Mutating a nanobody against a DUF4878 domain-containing protein

The target, a DUF4878 domain-containing protein: MKHLVICSLVLLFISCSQTKNLSPAETATIVAKSFFTKDEPVLKKHTTAEGYSSLITVQNMMPDSDKVIEVEILDEAIDKEIAWVKYKTTYDGKPGVFKLVKDNGQWMVTSKGPRERGPF

The starting nanobody, numbered sequentially along its chain: AVQLQASGGGFVQPGGSLRLSCAASGFTSSNVYMGWFRQAPGKEREFVSAIDLSSGSTYYADSVKGRFTISRDNSKNTVYLQMNSLRAEDTATYYCAALELDPSSSVADVVNLYWGQGTQVTVSS

Backbone model:
């Protein structure tokens, strides 16, 4: 729901920002898109230090791409301050699972251990 | 379990050379990337170089291109970083990393990223 989309004015539009309370699925969408489009500032903003380190490692190995990246959320599970989001993108059509943690009230994609597959 | 053992760091004068090695064991996939990252005090870890162990394709950060060469010896599961024309700004702790890719999963689904211990490279006159 857009609060103050009704804001109607530039000043009220700024005060209507919803970015600080993004859902796990919304955060995962931003992270997947920024990863595949190599938008490092956005990727860093929505990942823990460990998550960013993992994702930027792989991103540095990928060739540049002009593809339009669309993200499909396949499933979401929230358990207290941990969340899991299953997604796929038009980049390769393959599913992935992000682990998210809540950090200072914001969901952030973090790193997974070798056997952490989530509830899916 | 995958284990990475990095070695070859040391002290060297500007313009000198060093060769880093990263010996790996425990891969269960033939689709593996290995590479080097570095971190200077007070700075973020940054990419240096990587190699696709199956194809031999190599990648370099712009700051090291032409001076550093990554290579492999698949018979020993070892990757080398030959560092030539070293500069003071190359001073950092160097870390070996390995990524096992799962062909059935998104490349962004990073579950098999492994890090070795750091090895110190110090370039000073």
């Amino acid at each position: 729901m857009k609060h103050l989309v009704i804001c109607s004015l530039v000043l009220l539009f700024i005060s209507c920002s919803q970015t600080k309370n993004l859902s796990p699925a919304e955060t995962a969408t931003i992270v997947a898109k920024s990863f595949f489009t190599k938008d490092e500032p956005v990727l860093k903003k929505h990942t823990t230090a460990e998550g960013y380190s993992s994702l930027i490692t792989v991103q540095n190995m990928m060739p540049d791409s002009d593809k339009v990246i669309e993200v499909e959320i396949l499933d979401e599970a929230i358990d207290k301050e941990i969340a899991w989001v299953k997604y796929k993108t038009t980049y390769d059509g393959k599913p992935g699972v992000f682990k998210l943690v809540k950090d200072n009230g914001q969901w952030m994609v973090t790193s997974k251990g070798p056997r952490e597959r989530g509830p899916f | 379990a995958v284990q990475l053992q990095a070695s070859g760091g040391g002290f060297v004068q500007p313009g000198g050379s060093l060769r880093l090695s990263c010996a790996a064991s425990g891969f269960t996939s033939s689709n593996v990337y290995m590479g080097w990252f570095r971190q200077a005090p007070g700075k973020e870890r940054e990419f240096v170089s990587a190699i696709d162990l199956s194809s031999g394709s190599t990648y370099y950060a712009d700051s090291v291109k032409g001076r550093f060469t990554i290579s492999r010896d698949n018979s020993k599961n070892t990757v080398y970083l030959q560092m030539n024309s070293l500069r003071a700004e190359d001073t950092a702790t160097y870390y070996c990393a390995a990524l096992e890719l799962d062909p059935s999963s998104s490349v962004a689904d990073v579950v098999n990223l492994y890090w070795g211990q750091g090895t110190q490279v110090t370039v000073s006159s």

All structures and binding outcomes here are computed predictions, not measurements.

1. What does asparagine in place of Leu113 do in the nanobody's CDR3 loop? Prediction: It is predicted to diminish binding, so the starting design remains the current lead. Leucine rests against target Ser54 and Thr57. Asparagine hydrogen-bonds to Ser54 but loses Thr57, suggesting that nonpolar packing suits this helix better.

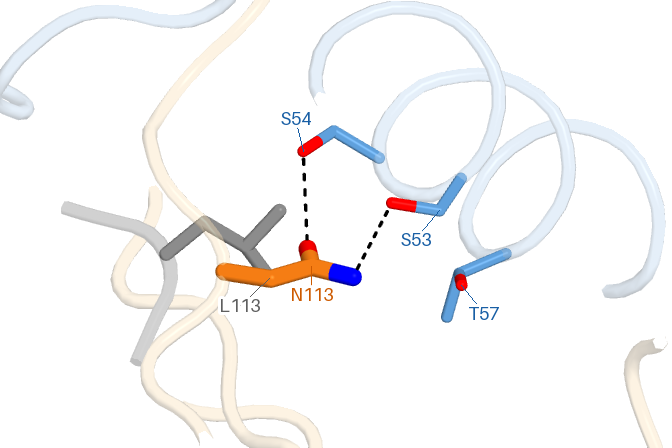
Asparagine (new, orange) in place of Leu113 (old, gray, overlaid on the new pose), beside target Ser54 and Thr57 (blue). These views use one predicted model apiece and draw its polar contacts as dashes; the text counts only contacts that most of the models share.

2. How does lysine in place of Ala108, in CDR3, fare? Prediction: The variant is predicted to bind more weakly. Alanine touches target Phe35, Phe36 and Phe98, while lysine trades Phe98 for Tyr87 and Thr89. Burying a charge among aromatic rings probably costs more than new bonds elsewhere, to target Arg115, repay.

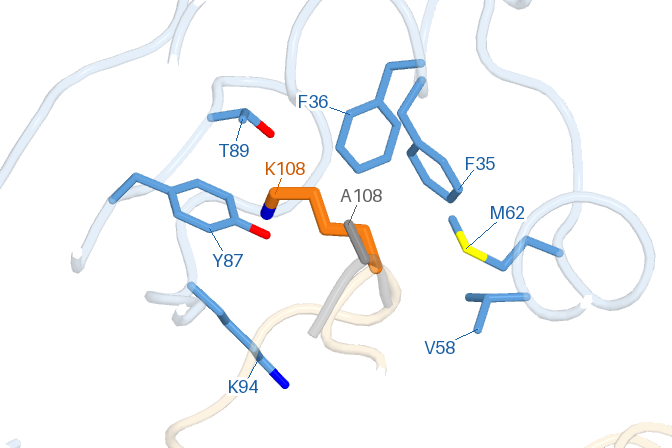
Lysine in place of Ala108, with target Phe35, Phe36, Tyr87 and Thr89.

3. What follows from aspartate in place of Ser104 and threonine in place of Ser105, both in CDR3? Prediction: Binding is predicted to stay about the same, and neither mutation is kept. Old and new side chains alike only graze target Lys94 and Pro95, which may explain the indifference.

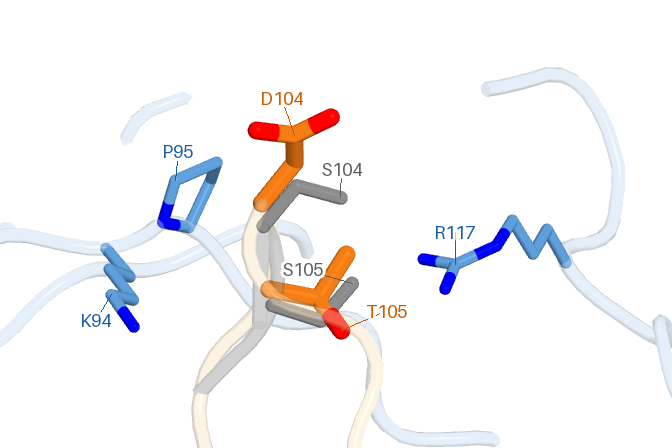
Aspartate and threonine in place of Ser104 and Ser105, near target Lys94, Pro95 and Arg117.

4. What is the effect of isoleucine in place of Asp52, in CDR2? Prediction: The mutation is predicted to boost binding, and this variant becomes the current lead. A negative charge gives way to a nonpolar group, but neither residue touches the target consistently, so contacts do not explain the gain.

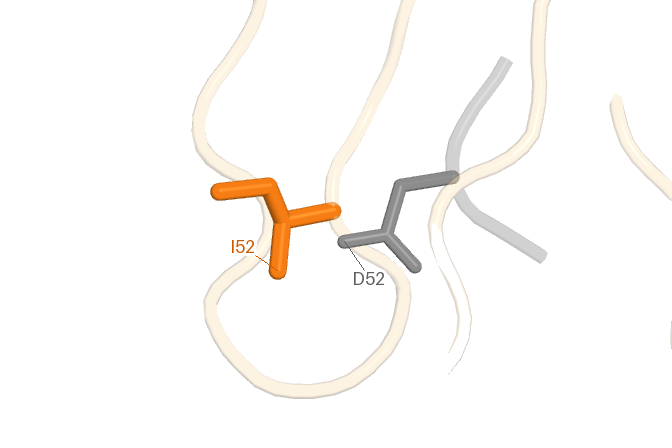
Isoleucine in place of Asp52, with no target residue near enough to draw.

5. How does CDR3 respond to glycine in place of Ser104 with threonine in place of Ser105? Prediction: The pair is predicted to diminish binding. Both positions still skim target Lys94 and Pro95, and only a faint contact with Asp92 disappears. Glycine might loosen the loop, but the contacts offer no clear cause.

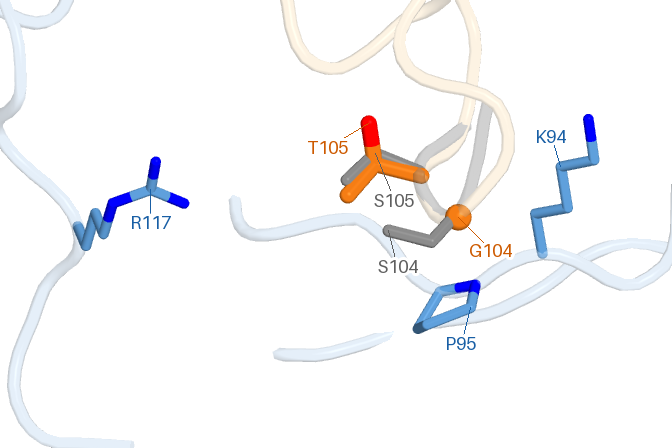
Glycine and threonine in place of Ser104 and Ser105, near target Lys94 and Pro95.

6. What happens with methionine in place of Tyr59, in CDR2? Prediction: Predicted binding is essentially unchanged, and tyrosine stays. Methionine preserves the contact with target Pro63 and adds Met61. Elsewhere, binder Asp109 loses its hydrogen bond to the backbone of target Val97, perhaps offsetting that addition.

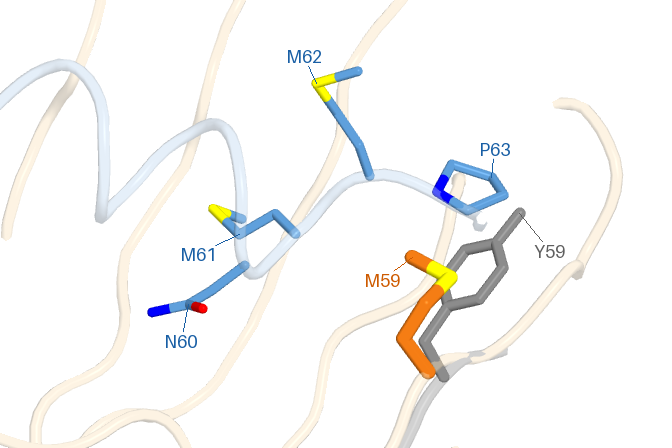
Methionine in place of Tyr59, beside target Met61 and Pro63.

7. What does alanine in place of Tyr33 do in CDR1? Prediction: This variant is predicted to bind more weakly. Alanine still reaches target Met61, though it has less surface to offer than tyrosine. Indirect losses may also matter: binder Tyr59 leaves target Pro63, and binder Asp109 no longer bonds to target Val97.

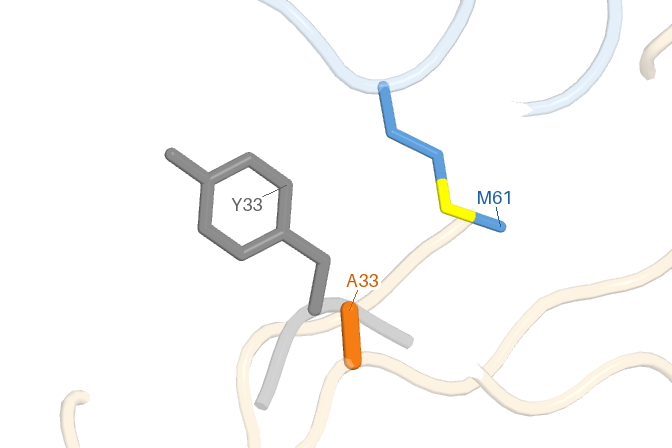
Alanine in place of Tyr33, next to target Met61.

8. How does histidine in place of Val107, in CDR3, compare with the current lead? Prediction: It is predicted to diminish binding sharply. Valine nestles against target Phe36 and Met62. Histidine loses Phe36, although its backbone bonds to target Asp92. This greasy spot seems poorly suited to a larger, polar ring.

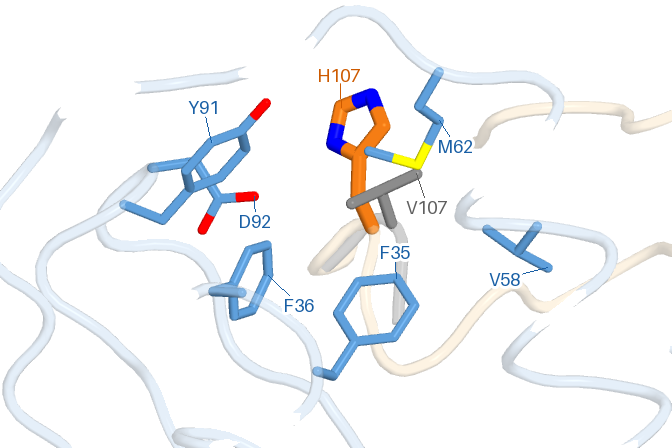
Histidine in place of Val107, with target Phe36, Met62 and Asp92.

9. What comes of asparagine in place of Val111, in CDR3? Prediction: The nanobody is predicted to bind more weakly. Valine leans on target Lys112, which asparagine merely brushes. Binder Ala108 also loses target Phe98, and binder Asp109 its bond to target Val97, so valine may help seat the loop.

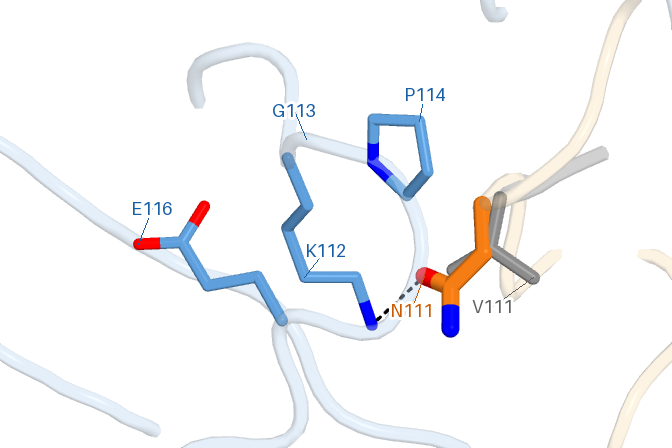
Asparagine in place of Val111, near target Lys112, Gly113 and Pro114.

10. What do histidine in place of Ser106 and arginine in place of Val110 do in CDR3? Prediction: Together they are predicted to diminish binding. Histidine retains serine's backbone bond to target Pro95 and touches more of the target, including Phe36 and Thr89. Arginine gives up valine's hold on target Val58. That lost nonpolar contact is a plausible cause, but neither mutation is tested alone.

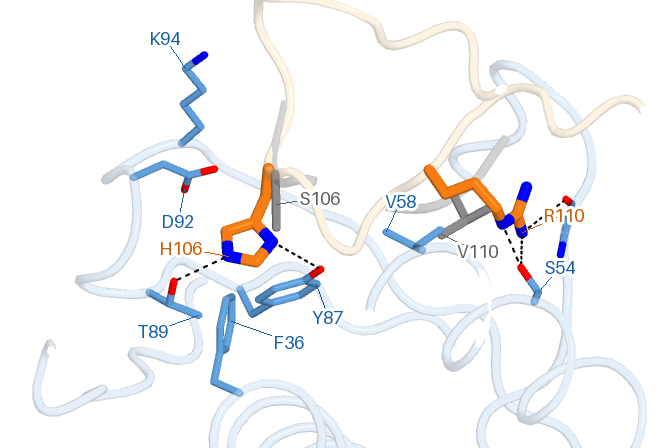
Histidine and arginine in place of Ser106 and Val110, with target Phe36, Val58, Tyr87 and Lys112.

11. How does asparagine in place of Asp109 fare alongside aspartate in place of Val111? Prediction: This CDR3 variant is predicted to bind more weakly. Asp109 touches target Gly96, bonds to the Val97 backbone and forms a salt bridge with Lys112. Asparagine manages only a hydrogen bond to Lys112, while the new aspartate takes over the salt bridge. Moving the charge apparently fails to replace the original arrangement.

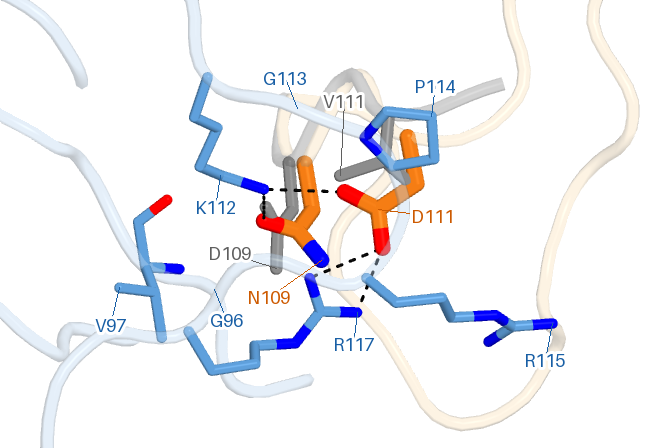
Asparagine and aspartate in place of Asp109 and Val111, with target Gly96, Val97 and Lys112.

12. What results from leucine in place of Ala108 and isoleucine in place of Leu113, both in CDR3? Prediction: The variant is predicted to bind more tightly and becomes the current lead. Leu108 keeps target Phe35, Phe36 and Phe98 and adds Ala32 and Tyr87, probably filling the pocket without lysine's charge. Ile113 touches target Ser54 and Thr57, whereas leucine in the preceding lead meets only Thr57. Either mutation, or both, could be responsible.

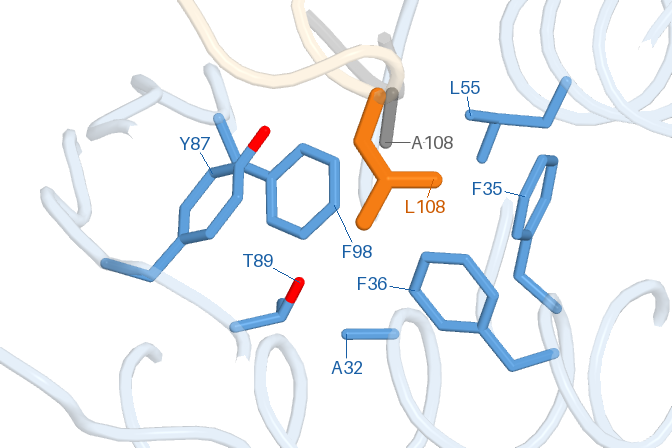
Leucine in place of Ala108, among target Ala32, Phe35, Phe36, Tyr87 and Phe98.

13. What does tryptophan in place of Tyr59 do in CDR2? Prediction: Binding is predicted to hold level, so tyrosine is retained. Beyond tyrosine's contact with target Pro63, the larger ring reaches Met61 and Met62 and hydrogen-bonds to the Asn60 backbone. The contacts leave the lack of benefit unexplained.

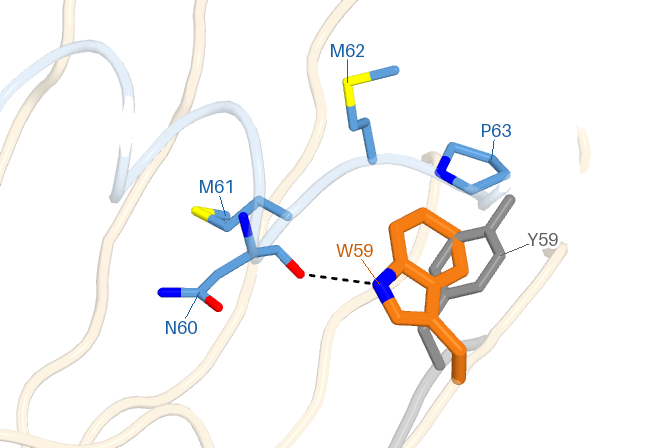
Tryptophan in place of Tyr59, beside target Asn60, Met61, Met62 and Pro63.

14. What happens with arginine in place of Tyr33, in CDR1, and leucine in place of Ile113, in CDR3? Prediction: The variant is predicted to bind far more weakly. Arginine keeps target Met61 and bonds to its backbone but loses Met62, while leucine preserves the contacts with target Ser54 and Thr57. A charge beside the methionines may be costly, though the two effects cannot be separated.

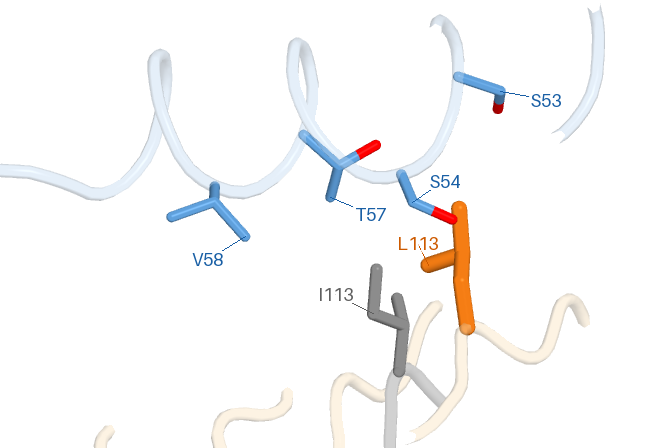
Leucine in place of Ile113, beside target Ser54 and Thr57.

15. How does alanine in place of Tyr33, in CDR1, fare with tyrosine in place of Ser105, in CDR3? Prediction: The pair is predicted to boost binding, and both mutations are kept. Tyr105 lies against target Pro95 and Arg117, which serine hardly reaches. Ala33 largely releases target Met61 and Met62, while binder Ile52, Leu99 and Leu101 gain contact with Met62. Since alanine alone is unfavorable in variant 7, the gain may come from Tyr105 or from alanine's changed surroundings.

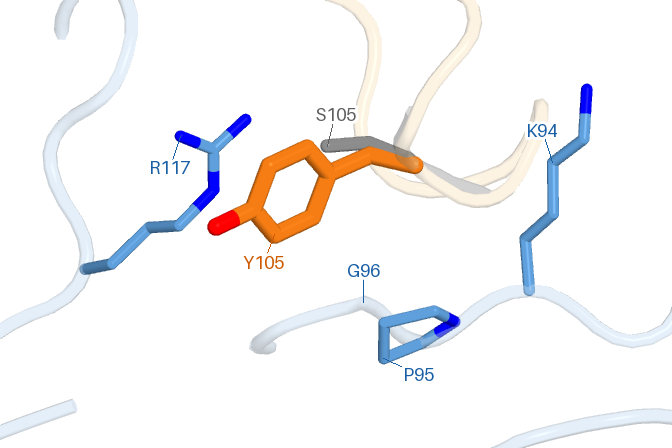
Tyrosine in place of Ser105, with target Pro95 and Arg117.

Variant 15 is the best design overall, carrying Ala33, Ile52, Tyr105, Leu108 and Ile113. It is predicted to bind far more tightly than the starting nanobody, through a confidently modelled interface.

Its sequence is: AVQLQASGGGFVQPGGSLRLSCAASGFTSSNVAMGWFRQAPGKEREFVSAIILSSGSTYYADSVKGRFTISRDNSKNTVYLQMNSLRAEDTATYYCAALELDPSYSVLDVVNIYWGQGTQVTVSS

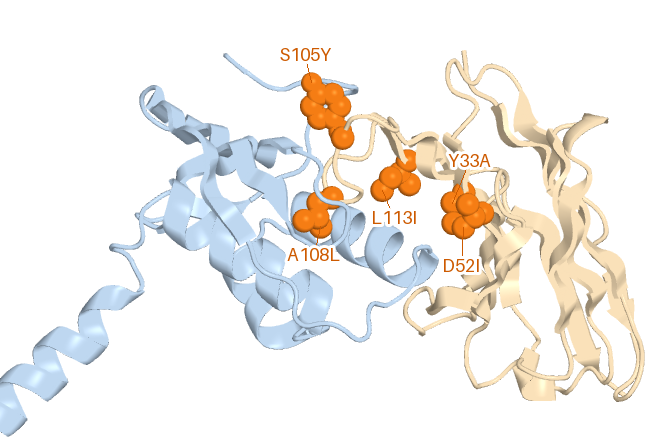
The final complex, with the target pale blue, the nanobody pale orange and the mutated side chains as orange spheres.

For this target, the predictions favor a largely nonpolar CDR3. Binder Leu108 fills the aromatic pocket around target Phe35, Phe36, Tyr87 and Phe98, valines suit binder positions 107, 110 and 111, and Ile113 covers target Ser54 and Thr57. Binder Tyr105 adds a ring against target Pro95 and Arg117, although it, Leu108 and Ile113 are each supported only by paired mutations.

The favored polar anchors are the backbone bond from binder Ser106 to target Pro95 and the carboxylate of binder Asp109, which engages target Val97, Lys112 and Arg117. Around target Met61 and Met62, the models favor a hydrophobic surface, supplied by binder Phe37, Phe47, Ile52, Leu99 and Leu101.

The predictions argue against lysine at binder position 108, histidine at 107 and asparagine at 111 or 113. Less certainly, they disfavor arginine at 33 or 110, glycine at 104 and moving the charge off 109. Extra contacts from position 59 bring no predicted gain.